# Minibinder replacements against a META domain protein

The target is a META domain-containing protein from Flavobacteriaceae.

Target sequence: MKNFITLLVLLMLIISCNDDNESVISATNLNVSSNAFESIRGKWELVSLDSQKMDATIVPPTTVTLEFESDLNEELKFFLGGNASCNQYGGELLKLDNNTIDFVQLYATEALCPEPSWNEFEAVYFSMLFNSTEYSLSSESLTLANDRETLLFTKAKE

Starting binder: EEELDEASELTLEKMKDKRGNEAFALRVRANGRSLFVVLKISEKEFRKELPEIIKAALAILEAA

Co-folded model of the target and the binder:
Amino acid sequence: MKNFITLLVLLMLIISCNDDNESVISATNLNVSSNAFESIRGKWELVSLDSQKMDATIVPPTTVTLEFESDLNEELKFFLGGNASCNQYGGELLKLDNNTIDFVQLYATEALCPEPSWNEFEAVYFSMLFNSTEYSLSSESLTLANDRETLLFTKAKE
Amino acid sequence: EEELDEASELTLEKMKDKRGNEAFALRVRANGRSLFVVLKISEKEFRKELPEIIKAALAILEAA
């Protein structure tokens, strides 16, 4: 579990710590509300994936997870990560306000799953995650969506 | 061969997100494993930081 947080720190060195003082990836492009982040912090499990790109009956081999965490020692960096069908993934938030979500980076390992349909599910999941523009939250549910696609999660037990 | 023996394949692609923002994708393959990375940064910054991005991707693959 903590391997993804460690891996995220390695990528942060590339984006946050550039060679000169003039950085395009400066804090001016980051807008993550602390209150909004605390409302989504923790681990979520994917319940449904609604996309026209894929057969909705495909079921991945394991529960797809999404976890949000922060590194208080790294200038309020806000991370995400998890497991998809056969691969682990991570990333960093660019924006999070009352209803908007955006990412500065996403990365994933690319092991092939034994079943081609699981590879397809994983690819669609990553695409939907990368292209999410809005989120909504209820007491036990998190939705990530764009104008055409929706990911629905439920809060994982601690 | 040098450190690039560890990274037997490298692909680079310019793409856009749903909002039309420019993004850069790379795939780093080493020792039979691969990492896919998408970054929403400027082209100038991508070109400047590419060597360090590759090193970080290789480190992630080795740790994963």
């Amino acid at each position: 579990m903590k391997n993804f947080i460690t891996l995220l720190v390695l990528l942060m060195l590339i984006i946050s710590c550039n060679d000169d003082n003039e950085s395009v990836i400066s804090a001016t492009n980051l807008n993550v509300s602390s209150n909004a982040f605390e409302s989504i912090r923790g681990k979520w499990e994917l319940v449904s994936l609604d996309s026209q790109k894929m057969d909705a009956t495909i079921v991945p081999p394991t529960t797809v997870t999404l976890e949000f965490e922060s590194d208080l020692n790294e200038e309020l960096k806000f991370f995400l990560g998890g497991n998809a069908s056969c691969n682990q993934y991570g990333g960093e938030l660019l924006k999070l306000d009352n209803n908007t979500i955006d990412f500065v980076q996403l990365y994933a390992t690319e092991a092939l799953c034994p079943e081609p349909s699981w590879n397809e599910f994983e690819a669609v999941y990553f695409s939907m995650l990368f292209n999410s523009t809005e989120y909504s939250l209820s007491s036990e549910s998190l939705t990530l969506a764009n104008d055409r696609e929706t990911l629905l999660f439920t809060k994982a037990k601690e | 061969e040098e450190e690039l023996d560890e990274a037997s394949e490298l692909t680079l692609e310019k793409m856009k997100d749903k909002r039309g923002n420019e993004a850069f994708a790379l795939r780093v393959r080493a020792n039979g494993r691969s990492l896919f990375v998408v970054l929403k940064i400027s082209e100038k910054e991508f070109r400047k930081e590419l060597p360090e991005i590759i090193k970080a991707a290789l480190a992630i693959l080795e740790a994963a």

All structures and outcomes here are computed, not measured: each effect comes from comparing predicted interfaces.

## The loops, third strand and helix

The first design combines K40E, just past the binder's third strand, with E52R in its helix, and ranks far worse than the start. K40 normally forms a salt bridge with target D102, pairs its backbone with V104 and lies against F103, V104 and F130, while E52 touches target I14. The variant cannot be placed reliably. Facing D102 with another acid is a plausible cause, though both charges flip together.

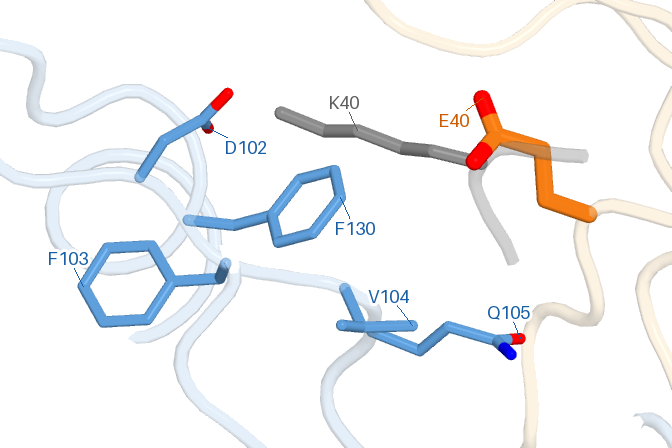
K40E near target D102, V104 and F130, with the old side chain gray, the new one orange and target residues blue. Dashes in these pictures mark polar contacts in a single prediction; the text follows the consensus of the predictions, so the two can differ.

R19N, in the loop after the first strand, ranks worse. The arginine makes a salt bridge with target D102 and hydrogen bonds to the backbone of I101 and T133. Asparagine, neutral and probably too short, keeps no lasting contact. Binder D17 also loses target F130, and K18 its backbone hydrogen bond to N131, so R19 seems to anchor the loop.

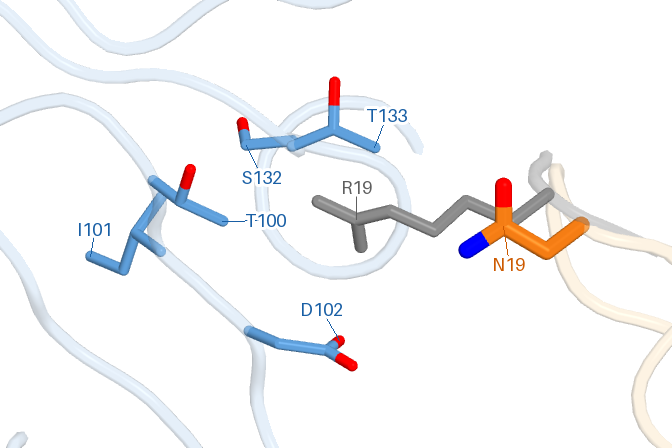
R19N with target I101, D102 and T133.

With V38I in the third strand and A56M in the helix, the ranking hardly changes. Isoleucine preserves the backbone pairing with target L106 and the contact with F130, and adds packing against L106. Position 56 trades target L11 for Q105. The binder shifts, I60 leaves target L7 and L11, and K40 leaves F103, so gains and losses may cancel.

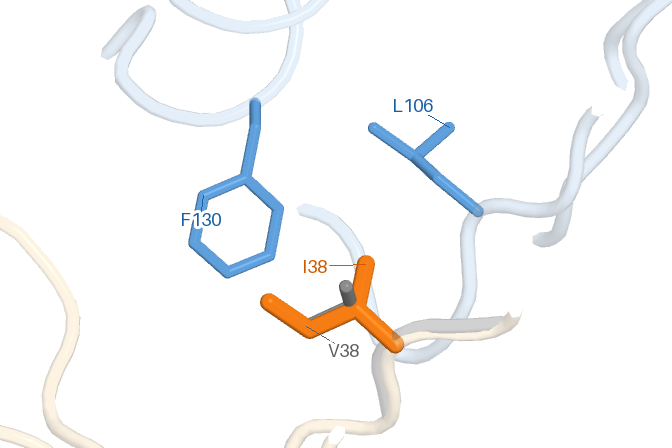
V38I beside target L106 and F130.

The helix pair E49N and A63I also ranks about level. Position 49 gives up target N18, while the larger side chain at 63 reaches T6, L7 and L10, where alanine only grazes L7. Binder A64 gains target L7 and A56 loses L11, with no net benefit.

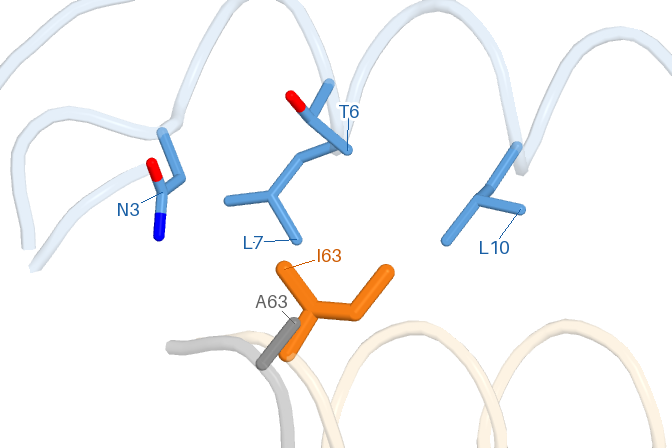
A63I with target T6, L7 and L10.

Combining K18R in the loop with V37N in the third strand ranks far worse. In the current lead, still the starting binder, K18 makes a backbone hydrogen bond to target N131 and touches N146, and V37 rests on Y107. The variant has no dependable placement. Asparagine may suit the aromatic neighbor poorly, or arginine may crowd the loop near positively charged target R148.

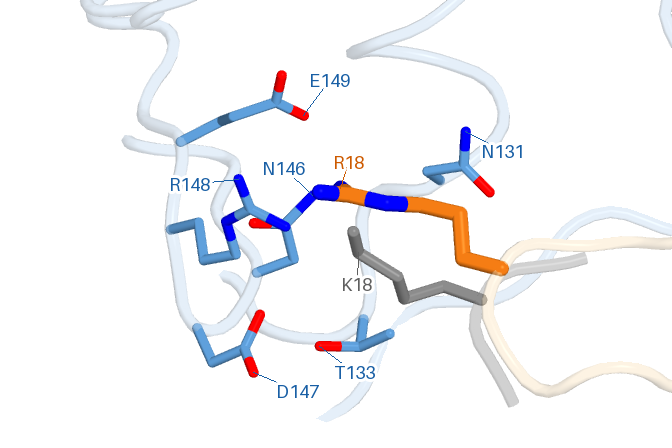
K18R near target N131, N146 and R148.

A56Q in the helix and A64V at the C-terminus together rank better. Position 56 moves from target L11 to V24, valine settles against T109, which alanine scarcely reaches, and binder L39 picks up target I25. Larger side chains may fill space at the margins, though neither is tested alone here. Both are carried forward in the current lead.

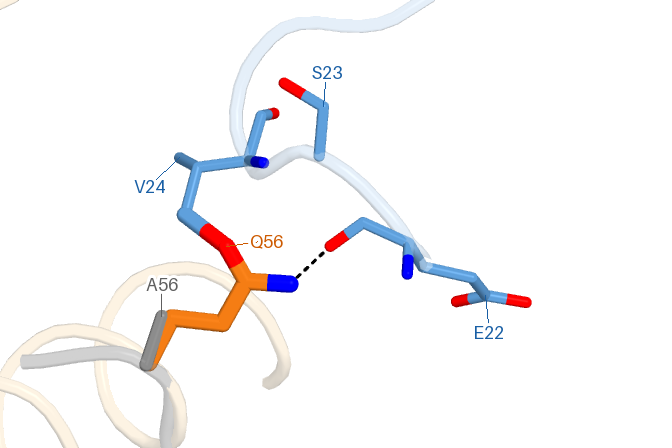
A56Q with target E22, S23 and V24.

## The strand pairing and its neighbors

V38T with Q56R leaves the ranking essentially unchanged. Threonine, shaped much like valine, retains the pairing with target L106 and the F130 contact, and adds a hydrogen bond to the L106 backbone. Arginine loses target V24 and finds no steady partner. As the binder shifts, V37 gains target Q105 and L39 loses I25.

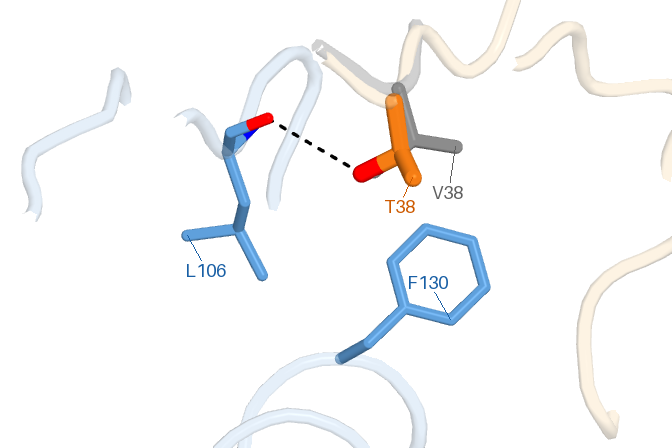
V38T beside target L106 and F130.

The design carrying V38F and K40Q ranks far worse. Both backbone pairings survive, and F38 still touches target F130, but Q40 loses F130 and the salt bridge to D102. In the shifted complex, binder K18 takes up D102 and hydrogen bonds to the target backbone at F130 and S132, evidently without compensating. Either the lost charge or the bulky ring could be responsible.

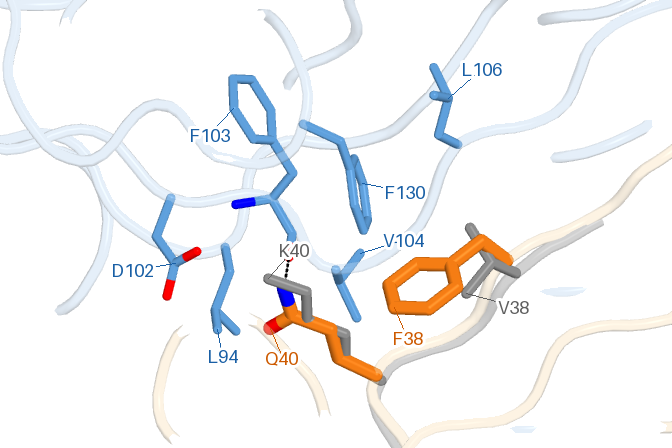
V38F and K40Q with target D102, V104, L106 and F130.

K40E, now paired with A63L near the helix end, ranks far worse. A63 has no steady contact to lose in the current lead, whereas K40 holds target D102, V104 and F130. Again the complex is too uncertain to interpret, and the shared replacement points toward repulsion between E40 and D102.

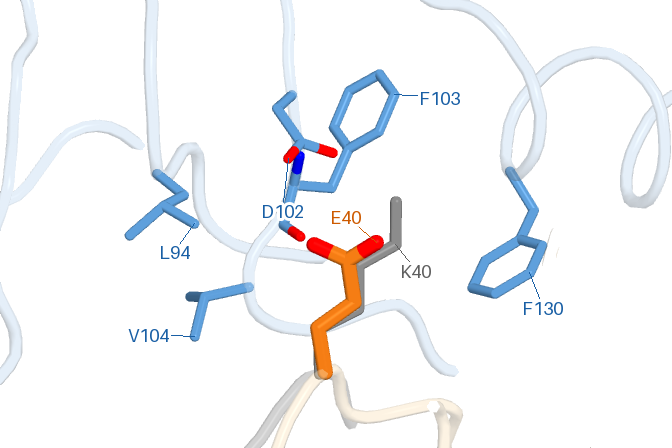
K40E near target D102, V104 and F130.

## The N-terminus

E1S on its own ranks better. Neither side chain touches the target consistently; elsewhere, binder E49 gains target V24 and L39 loses I25. These contacts do not explain the improvement. S1 joins the current lead.

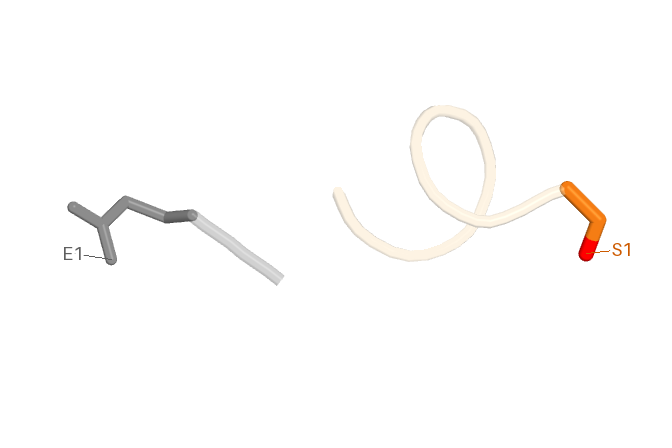
E1S, with no target residue close enough to be drawn.

## The third strand and the helix face

Replacing both V38 and A59, as V38K and A59E, ranks far worse. V38 pairs with target L106 and lies against F130, while A59 has no steady partner. No credible complex emerges. A charge beside those hydrophobic residues would probably be costly, but the new acid in the helix may contribute too.

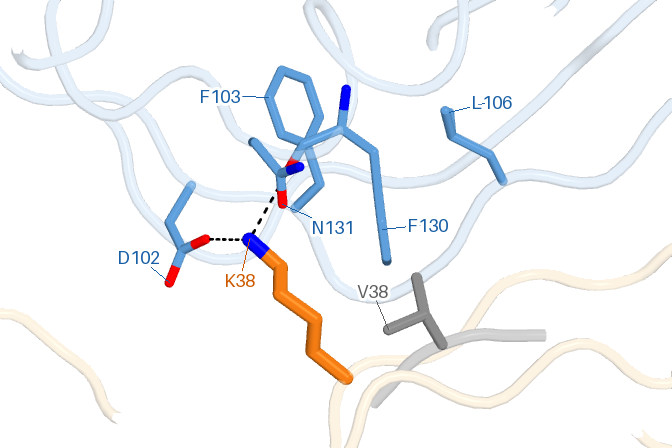
V38K near target L106 and F130.

L35I with K40G likewise ranks far worse. In the third strand, L35 covers target Y107, A108 and T109, and the variant's position on the target is unresolved. Glycine removes the charge that meets target D102 and loosens the backbone, which seems a larger disturbance than exchanging leucine for its isomer.

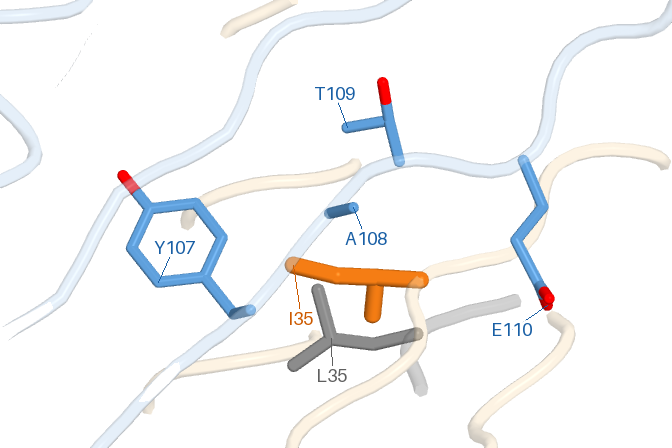
L35I with target Y107, A108 and T109.

The ranking is also far worse for K40L with Q56I. Q56 only brushes target I15 in the current lead, so K40 has more to lose. The prediction gives no trustworthy arrangement, but leucine, whatever packing it might offer, cannot form a salt bridge with target D102.

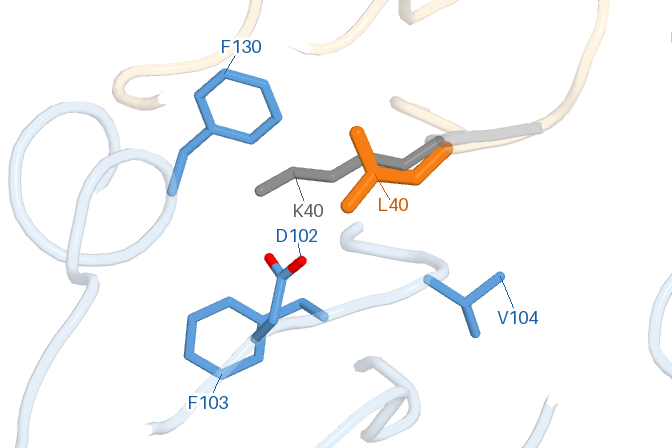
K40L near target D102, V104 and F130.

I60F, alone in the helix, ranks worse. The ring keeps isoleucine's contacts with target L11 and Y107 and extends to T109. However, binder V64 loses T109, and binder M15 loses F130. The extra bulk appears to disturb neighboring packing.

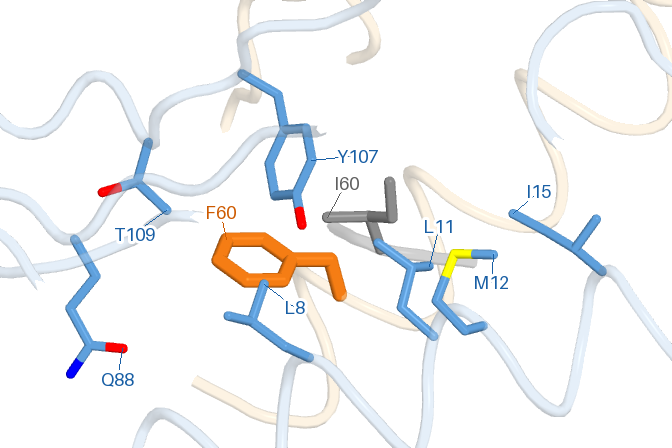
I60F among target L11, Y107 and T109.

The design with V37M in the strand and I54V in the helix ranks better. Methionine keeps target Y107 and also reaches Q105, while position 54 has no steady target contact before or after. Binder Q56 now hydrogen bonds to Q105, and V64 gains target Q88. The longer, flexible side chain is the likelier contributor, although I54V could act through the fold. Both enter the current lead.

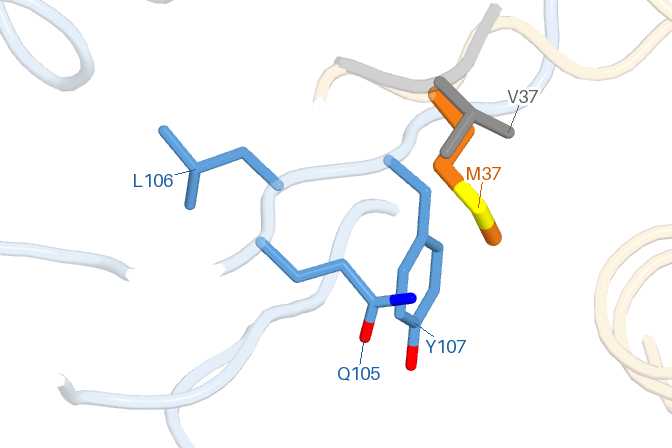
V37M with target Q105, L106 and Y107.

## The helix edge and C-terminus

Shortening a helix acid with E52D makes no clear difference to the ranking. Glutamate only skims target N18 and V24, and aspartate skims V24 alone. Binder V64 loses target Q88, apparently at little cost.

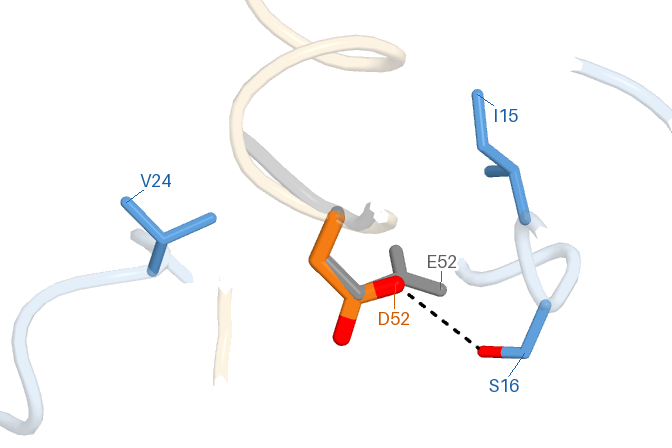
E52D near target I15, S16 and V24.

The reversion V64A ranks about the same as the current lead. Valine packs against target L7, Q88 and T109, with a backbone hydrogen bond to K2; alanine just brushes Q88 and T109. The binder shifts, with A59 leaving target I14 and A63 leaving L10. These peripheral contacts thus seem dispensable in this background, and the current lead retains V64.

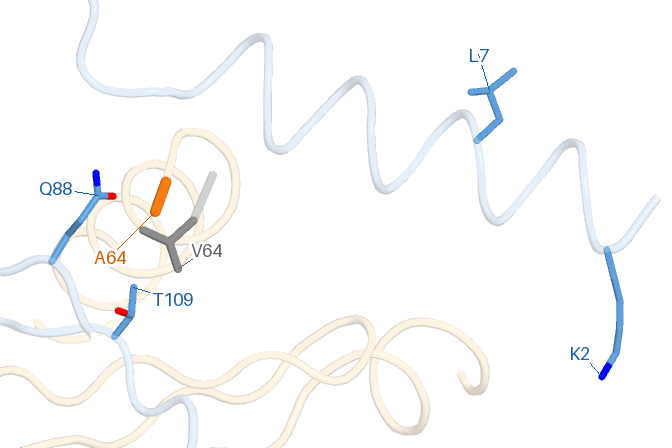
V64A with target K2, L7, Q88 and T109.

## What the target asks of a binder

The best design carries E1S, V37M, I54V, A56Q and A64V. It ranks far better than the start, with a confidently predicted interface.

Final binder: SEELDEASELTLEKMKDKRGNEAFALRVRANGRSLFMVLKISEKEFRKELPEIVKQALAILEAV

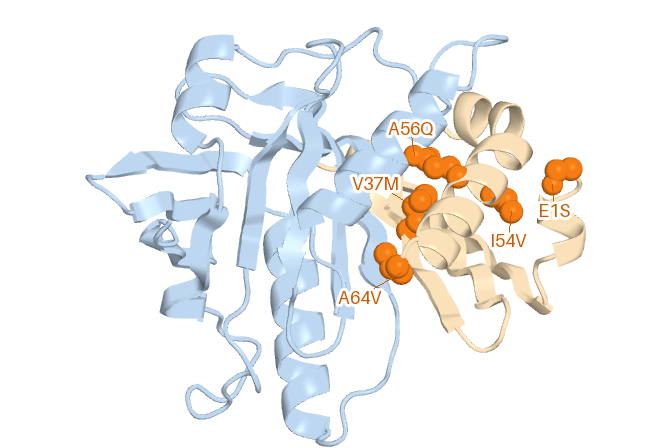
The whole final complex, with the target pale blue, the binder pale orange and side chains that differ from the start as orange spheres.

The predictions favor a binder strand whose backbone at 34, 36, 38 and 40 pairs with target E110, A108, L106 and V104. Long, positive side chains flank it: R19 and K40 meet target D102, and the untested R27 meets E110. Shortening R19 to asparagine ranks worse by itself, and every design replacing K40 ranks far worse, though always with a second replacement.

Beside target L106 and F130, binder position 38 suits a compact, branched residue such as valine, isoleucine or threonine. Around target Y107, the predictions favor aliphatic side chains: leucine at 35, methionine at 37, and isoleucine over phenylalanine at 60. Glutamine at 56 can hydrogen bond to target Q105, but does not appear essential, and binder positions 52, 63 and 64 tolerate some variation. Serine at 1 helps for reasons the contacts leave open.

The predictions argue against losing positive charge near target D102 and against an aromatic ring at binder position 60. More tentatively, since these come only in pairs, they disfavor asparagine at 37 and a ring or charge at 38.